A binder for this HTH merR-type domain-containing protein, from a Planctomycetota bacterium, faced a surface where arginines lie close to nonpolar side chains. The chemical problem was to shield the greasy parts from water without burying a charge that had no partner.

Target sequence: MRSDAMREERLTFAELTKLSGLKETLLRRYVMLGLIEPLGKGRGRRLLFDRRAVRRAKLIYMLNKSGYTLEEIRRIFIDSRRRPVEPREGGVE

Starting 88-residue minibinder: KKRRRKFRRKIRKLRRTYERIEKAVKDNPDLHKARRRFRILMKLAFKFMADDDDDDDDDDDDLISALLKLAKKQLSKIIKAIRKLKRR

In silico complex, binder last:
Amino acid sequence: MRSDAMREERLTFAELTKLSGLKETLLRRYVMLGLIEPLGKGRGRRLLFDRRAVRRAKLIYMLNKSGYTLEEIRRIFIDSRRRPVEPREGGVE
Amino acid sequence: KKRRRKFRRKIRKLRRTYERIEKAVKDNPDLHKARRRFRILMKLAFKFMADDDDDDDDDDDDLISALLKLAKKQLSKIIKAIRKLKRR
């Protein structure tokens, strides 16, 4: 049972927690901060994730444990997808 | 496949460069955090490269590339700091 079946498994938040080995509170922060994007947004309660989210969560966690803040990590992801933008445009302090 | 070979080559080059300056880094406490950051970036890049499962790796390749770019920046920062310490 390898990539032959093309297992596009949709993971619940609980399954993401189990597979990544991270605490639920950390993963919730990653999702809220946009570091991990869910596949589907049901009615706002049934968030589903891809297996790639497991790898991304582990990466985020390892960087954070090594001394990078979540803000620094978010900039890494933004830098890899978009050009740099000024740090704020009208947000709250 | 082909990208794995490219990433492996980049990792080797960065590792060799770091080894040339490792003694100076160990002698400078201000560089210990930067050393730790560099080593974890290299460790993660290698881990993701070796553990790549080909499943729509569009973002994974970007992550590995970003990790290596960040590692290179961190290494350059360390080298610059060492040059400043050695400069008279």

All structures and all shifts in binding came from computation, not experiment. A script made changes to the incumbent, the best binder so far, and they were carried forward only when the mutant replaced it. The starting design could not be placed reliably on the target, so its residues had no contacts to assign.

## Mutant 1

The first changes, p.Asp60Ile, p.Leu63Glu and p.Lys72Leu, all lay in binder helix 3. Computed binding stayed about level, and the start remained the incumbent. Moving charges and nonpolar groups along this helix had yielded no dependable pose.

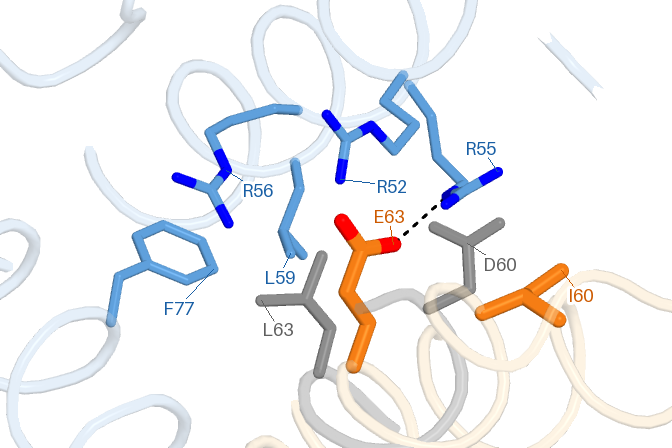
Changes p.Leu63Glu and p.Asp60Ile are shown with target Arg52, Arg55, Arg56, Leu59 and Phe77, with old side chains gray, new ones orange and target residues blue. These views use one predicted model apiece and draw its polar contacts as dashes; some don't hold up in repeat predictions, and the text doesn't count them.

## Mutant 2

This mutant combined p.Ile40Gln and p.Phe48Tyr in helix 2, p.Asp52Gln in the following loop, and p.Ala66Asn in helix 3. It scored below the incumbent. Three nonpolar side chains had become more polar, but an uncertain placement left the cause open.

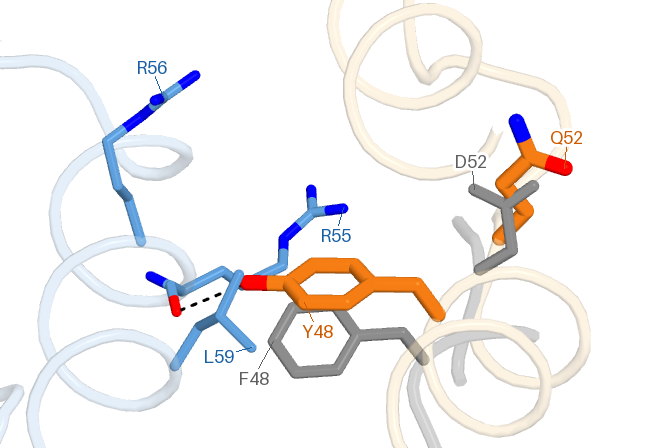
Changes p.Phe48Tyr and p.Asp52Gln appear with target Arg55, Arg56 and Leu59.

## Mutant 3

Helix 2 received p.Arg37Glu and p.Leu44Val, and helix 3 received p.Asp59Tyr and p.Leu67Ala. Computed binding went down. Shortening two leucines may have removed useful nonpolar surface, though no trustworthy pose supported that idea.

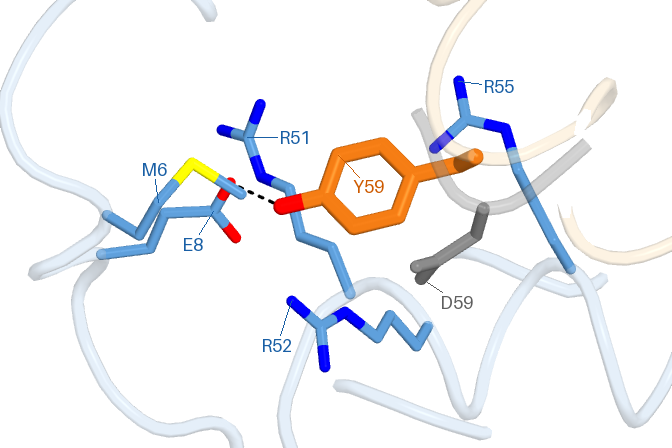
Change p.Asp59Tyr is drawn with target Arg51, Arg52 and Arg55, the old binder overlaid on the new pose.

## Mutant 4

Changes p.Lys33Leu, p.Arg36Lys and p.Leu41Phe were confined to helix 2. The result was a poorer predicted binder. The added hydrophobic bulk produced no settled interface to interpret.

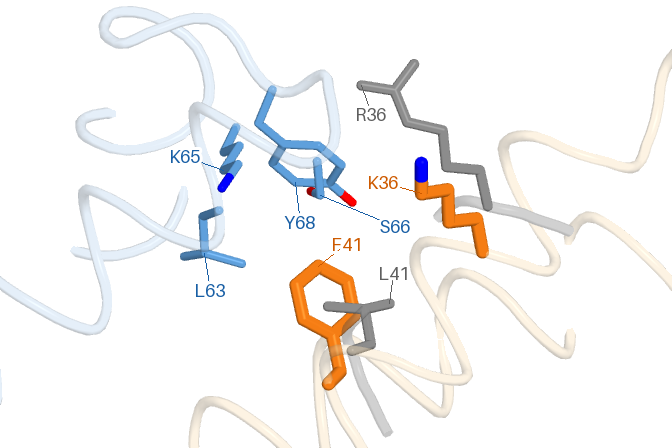
Changes p.Leu41Phe and p.Arg36Lys are shown with target Leu63, Lys65, Ser66 and Tyr68.

## Mutant 5

In the same helix, p.Lys33Tyr and p.Arg37Val removed positive charges, while p.Phe48Ile removed a ring. The mutant scored below the incumbent. Its position on the target stayed unresolved, as did the reason.

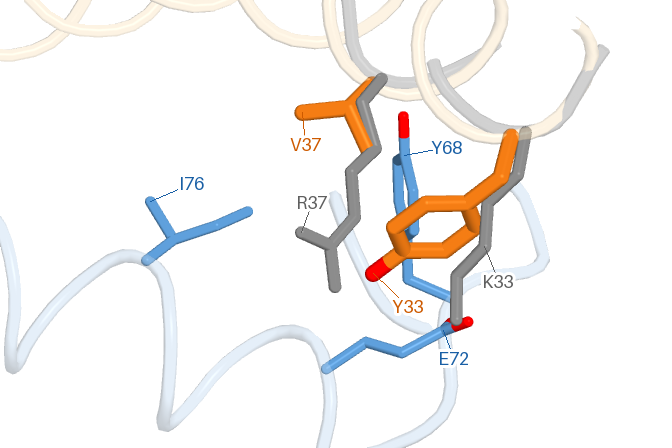
Changes p.Arg37Val and p.Lys33Tyr appear with target Tyr68, Glu72 and Ile76, the old binder overlaid on the new pose.

## Mutant 6

Next came p.Arg37Trp and p.Leu44Glu in helix 2, with p.Asp53Tyr in the loop. Computed binding went down, without a credible pose. Every mutant replacing binder Arg37 had so far fared worse, though always alongside other changes.

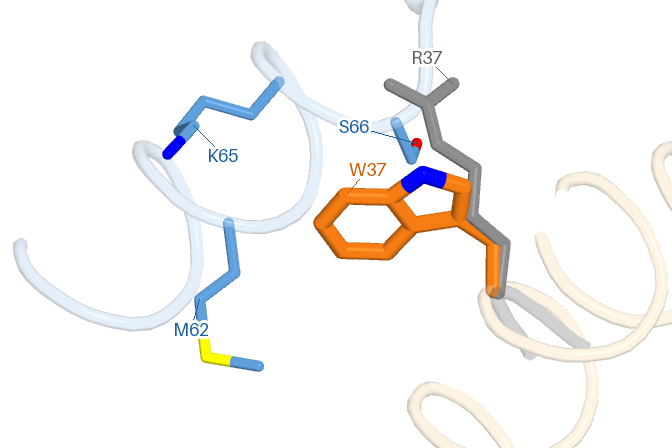
Change p.Arg37Trp is drawn with target Met62, Lys65 and Ser66, the old binder overlaid on the new pose.

## Mutant 7

Changes p.Asp52Asn in the loop and p.Asp58Ser in helix 3 neutralized part of the binder's long aspartate run. The mutant scored about even with the incumbent and was not kept. Binder Asn52 hydrogen-bonded to and lay against target Arg55, while Ser58 found no lasting partner. A definable contact had not brought a predicted gain.

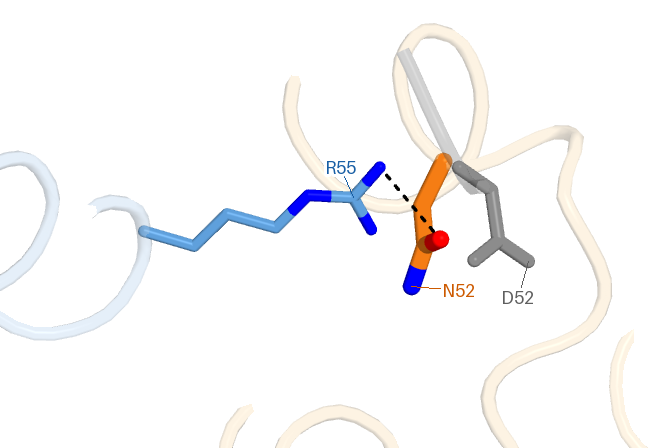
Change p.Asp52Asn is shown with target Arg55.

## Mutant 8

Changes p.Leu41Tyr, p.Asp52Arg and p.Gln74Ser fell in helix 2, the loop and helix 3, respectively. They made a poorer predicted binder. The new arginine might have been repelled by the target's own, but the placement was too doubtful to tell.

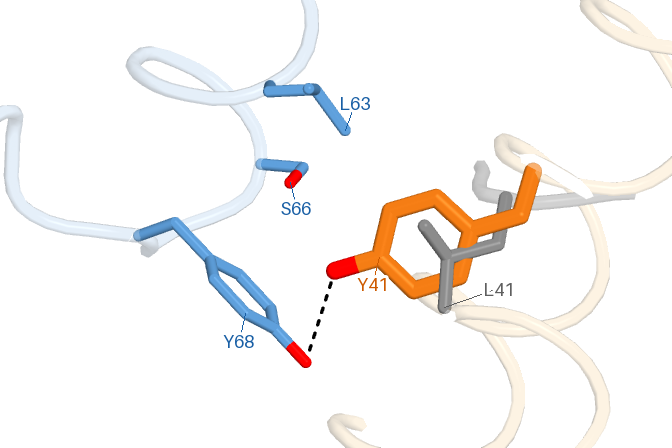
Change p.Leu41Tyr appears with target Leu63, Ser66 and Tyr68.

## Mutant 9

Here p.Asp56Ala in the loop joined p.Asp62Tyr and p.Leu63Glu in helix 3. Computed binding went up, and this mutant became the incumbent.

An interface could now be read. Binder Tyr62 rested on target Phe77 and Ser80 and hydrogen-bonded to the Phe77 backbone. Binder Glu63 formed a salt bridge with target Arg56 and leaned on Leu59 and Phe77, while binder Ala56 made no steady contact. Tyrosine and glutamate each offer a carbon surface with a polar tip, which plausibly suited this mixed patch. Glu63 had also appeared in mutant 1 without a gain, so its setting evidently mattered.

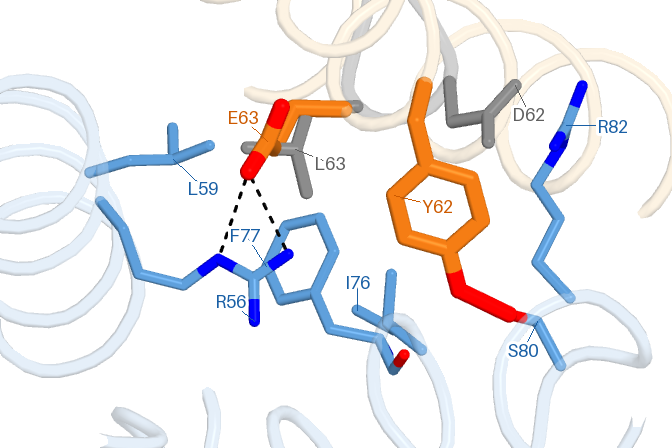
Changes p.Asp62Tyr and p.Leu63Glu are drawn with target Arg56, Leu59, Ile76, Phe77 and Ser80.

## Mutant 10

The changes were p.Leu41Arg, p.Met49Gln, p.Asp60Gln and p.Glu63Gln. Binder Leu41 had touched target Tyr68, Asp60 had touched target Arg52, and Glu63 had paired with target Arg56; Met49 had no regular partner. Computed binding went down sharply, and the pose became unreliable. Glutamine keeps glutamate's shape without its charge, so a lost salt bridge was one possible cause.

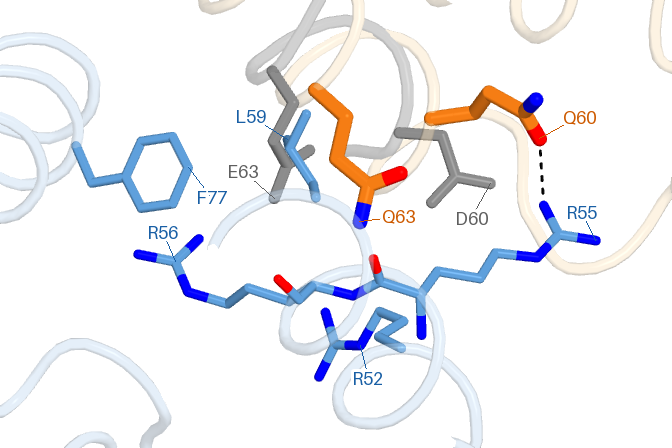
Changes p.Glu63Gln and p.Asp60Gln are shown with target Arg52, Arg55, Arg56, Leu59 and Phe77.

## Mutant 11

This mutant carried p.Leu44His, p.Met49Ile and p.Glu63Asn. Binder Leu44 had nestled against target Leu59, Met62 and Leu63, Met49 had been unengaged, and Glu63 had bridged to target Arg56. It scored far below the incumbent, with no secure placement. A polar ring in the greasy patch, the missing charge, or both could have been responsible.

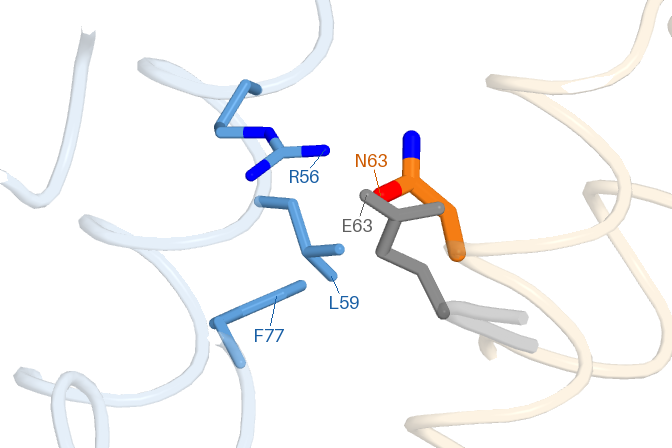
Change p.Glu63Asn appears with target Arg56, Leu59 and Phe77.

## Mutant 12

Changes p.Lys47Asp, p.Ala66Pro and p.Leu67Val replaced residues that had touched, respectively, target Met62, Phe77, and Leu59 with Leu63. This was a poorer predicted binder, lacking a clear pose. Proline may have disrupted helix 3, and valine has less reach than leucine.

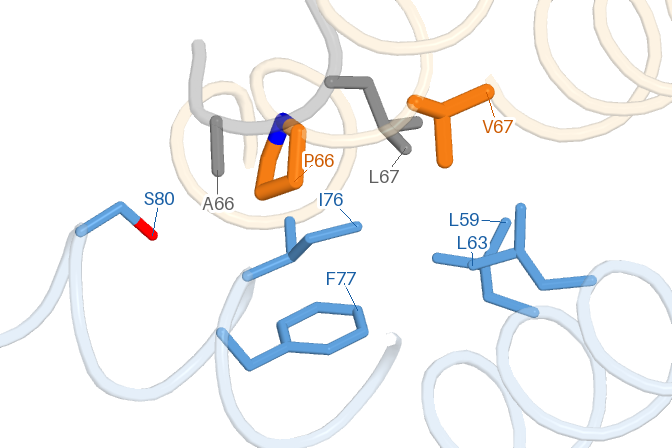
Changes p.Ala66Pro and p.Leu67Val are drawn with target Leu59, Leu63, Ile76 and Phe77.

## Mutant 13

Change p.Lys6Arg, at a noncontacting position in helix 1, accompanied p.Lys47Arg, p.Asp52Gln and p.Asp60His. Binder Lys47 had lain on target Met62, Asp52 had grazed target Arg55, and Asp60 had met target Arg52. The mutant scored above the incumbent and replaced it.

Of the new residues, only His60 made steady contact, against target Arg55. The pose shifted: binder Asp57 and Glu63 gained salt bridges to that arginine, and Tyr62 hydrogen-bonded to the target Ile76 backbone. Binder Leu41 and Tyr62 left target Tyr68 and Ser80, respectively. Better charge pairing may have outweighed those losses.

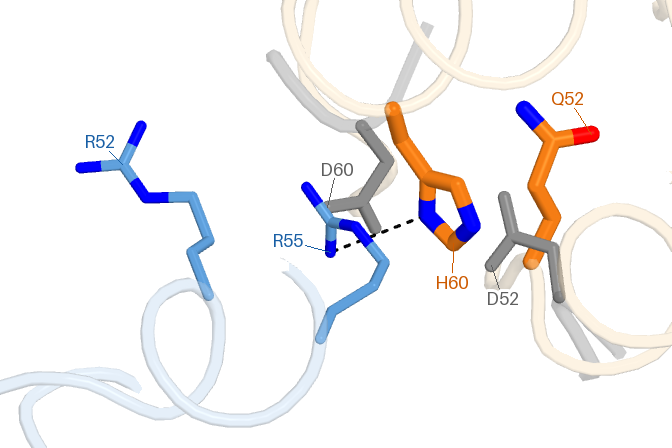
Changes p.Asp60His and p.Asp52Gln are shown with target Arg52 and Arg55.

## Mutant 14

The changes were p.Arg37Leu, p.Phe48Tyr and p.Glu63Asp. Binder Arg37 had hydrogen-bonded to the target Gly67 backbone and touched Tyr68. Binder Phe48 had covered target Arg55 and Leu59, and Glu63 had paired with target Arg55 and Arg56. Computed binding went down.

In a shifted pose, binder Tyr48 gained a hydrogen bond to the target Arg55 backbone, but Leu37 lacked arginine's hydrogen bond. The shorter Asp63 kept target Arg56 while losing Arg55 and Phe77, and binder Leu44 slipped off target Met62 and Leu63. Reach probably mattered as well as charge.

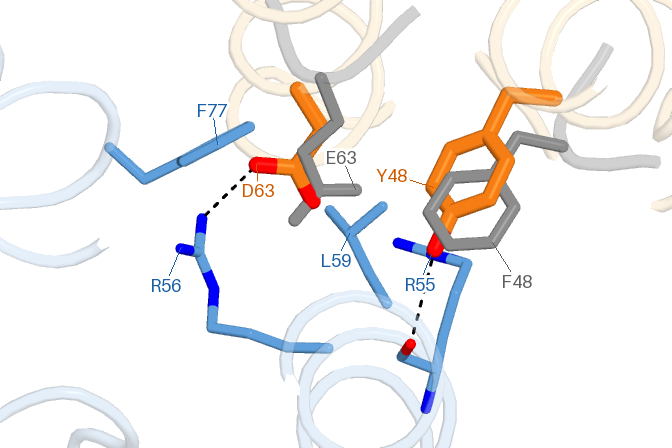
Changes p.Glu63Asp and p.Phe48Tyr appear with target Arg55, Arg56, Leu59 and Phe77.

## Mutant 15

Changes p.Leu41Ala and p.Asp59Glu were tried together. Binder Leu41 had only brushed target Leu63 and Tyr68, whereas Asp59 had salt-bridged to target Arg52 and Arg81. This better predicted binder became the incumbent.

Binder Glu59 paired with target Arg52 and Arg56, also lying along the latter. Binder Ala41 skimmed target Tyr68, and Arg37 gained a backbone hydrogen bond to Tyr68 and a salt bridge to target Glu72. The longer acid, room freed by alanine, or both may have helped.

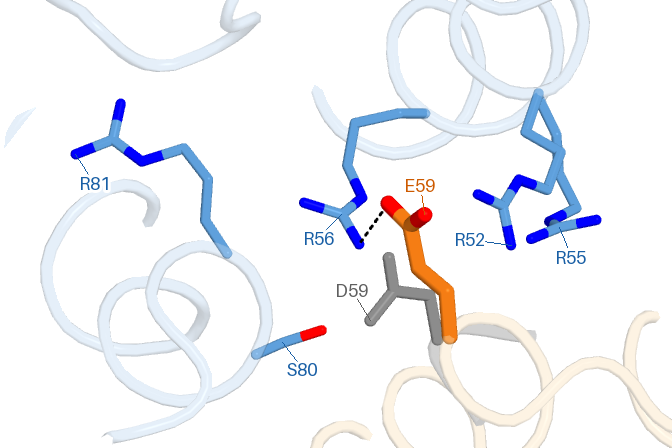
Change p.Asp59Glu is drawn with target Arg52, Arg55, Arg56 and Arg81.

## Mutant 16

Helix 3 received p.Ser65Asn, p.Ala66Val and p.Ile82Leu. Of the old residues, only Ala66 had a steady partner, target Phe77. Computed binding went up, and the changes were kept.

Binder Val66 reached target Ile76 as well as Phe77, Asn65 grazed target Ser80, and Leu82 stayed clear. Binder Lys69 also met target Ile76, and Tyr62 settled against target Arg56 and Arg81, although Glu59 lost its bridge to target Arg52. Fuller nonpolar packing was a likely, but not isolated, cause.

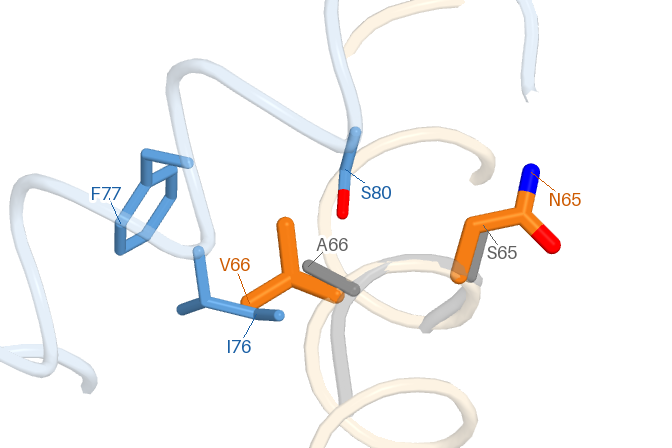
Changes p.Ala66Val and p.Ser65Asn are shown with target Ile76, Phe77 and Ser80, the old binder overlaid on the new pose.

## Mutant 17

Change p.Glu63Trp replaced the acid paired with target Arg55 and Arg56, while p.Lys72Arg altered a noncontacting residue. The mutant was a much poorer predicted binder.

Binder Trp63 lay against target Arg56, Leu59 and Phe77 but could form no salt bridges, and Arg72 remained unengaged. Binder His60 gained a hydrogen bond to target Arg55, but Asp57 lost its bridge to target Arg52 and Lys69 its bond to target Asp79. Bulk apparently could not substitute for charge.

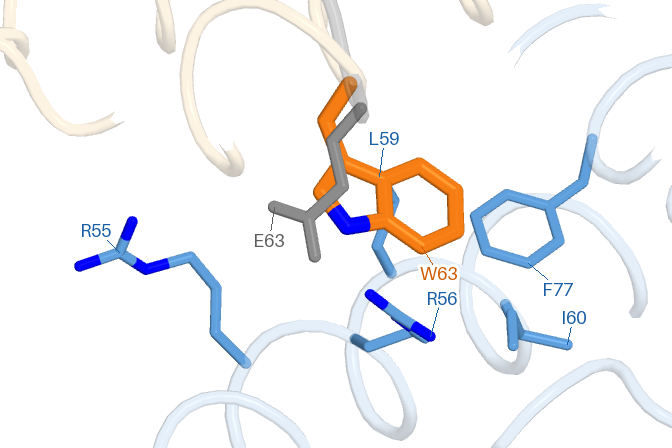
Change p.Glu63Trp appears with target Arg55, Arg56, Leu59 and Phe77.

## Mutant 18

The changes were p.Asp54Pro, p.Lys69Thr and p.Lys86Leu. Only Lys69 had engaged the target, lying on Ile76 and hydrogen-bonding to the Asp79 backbone. Computed binding went down steeply.

None of the replacements made steady contact. Binder Val66 also lost target Ile76, and Leu44 lost target Leu63. Threonine was probably too short, though proline could also have reshaped the loop.

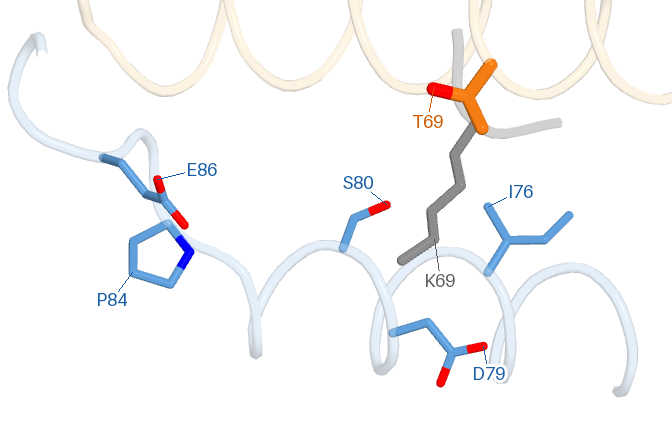
Change p.Lys69Thr is drawn with target Ile76, Asp79 and Ser80.

## What the target asked of a binder

Mutant 16, which accumulated the changes of mutants 9, 13 and 15 along with its own, was the best design. It scored far above the start, with a confidently predicted interface.

Final sequence: KKRRRRFRRKIRKLRRTYERIEKAVKDNPDLHKARRRFRIAMKLAFRFMADQDDDADDEHDYEINVLLKLAKKQLSKIIKALRKLKRR

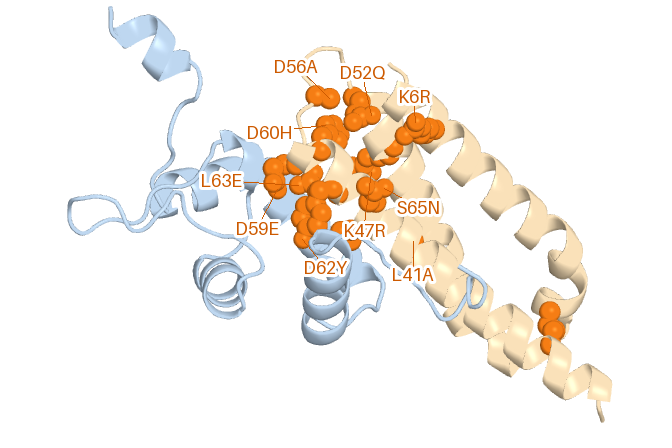
The final complex is shown with the target pale blue, the binder pale orange and side chains differing from the start as orange spheres.

The predictions favored acids facing the target's arginines: binder Asp57 against Arg52 and Arg55, Glu59 against Arg56 and Arg81, and Glu63 against Arg55 and Arg56. Beside them, nonpolar binder residues Leu44, Phe48, Val66, Leu67 and Leu70 covered the patch formed by target Leu59, Met62, Leu63, Ile76 and Phe77.

At the margins, the models favored large side chains with polar tips. Binder Tyr62 and Lys69 bonded to the backbone of target Phe77 and Asp79, respectively, while Arg37 engaged target Gly67, Tyr68 and Glu72. Alanine sufficed at binder position 41.

Since changes always came in groups, the cautions were inferences. The predictions argued against neutralizing or shortening binder Glu63, making position 44 polar, putting proline at 66, or trimming Arg37, Leu67 or Lys69.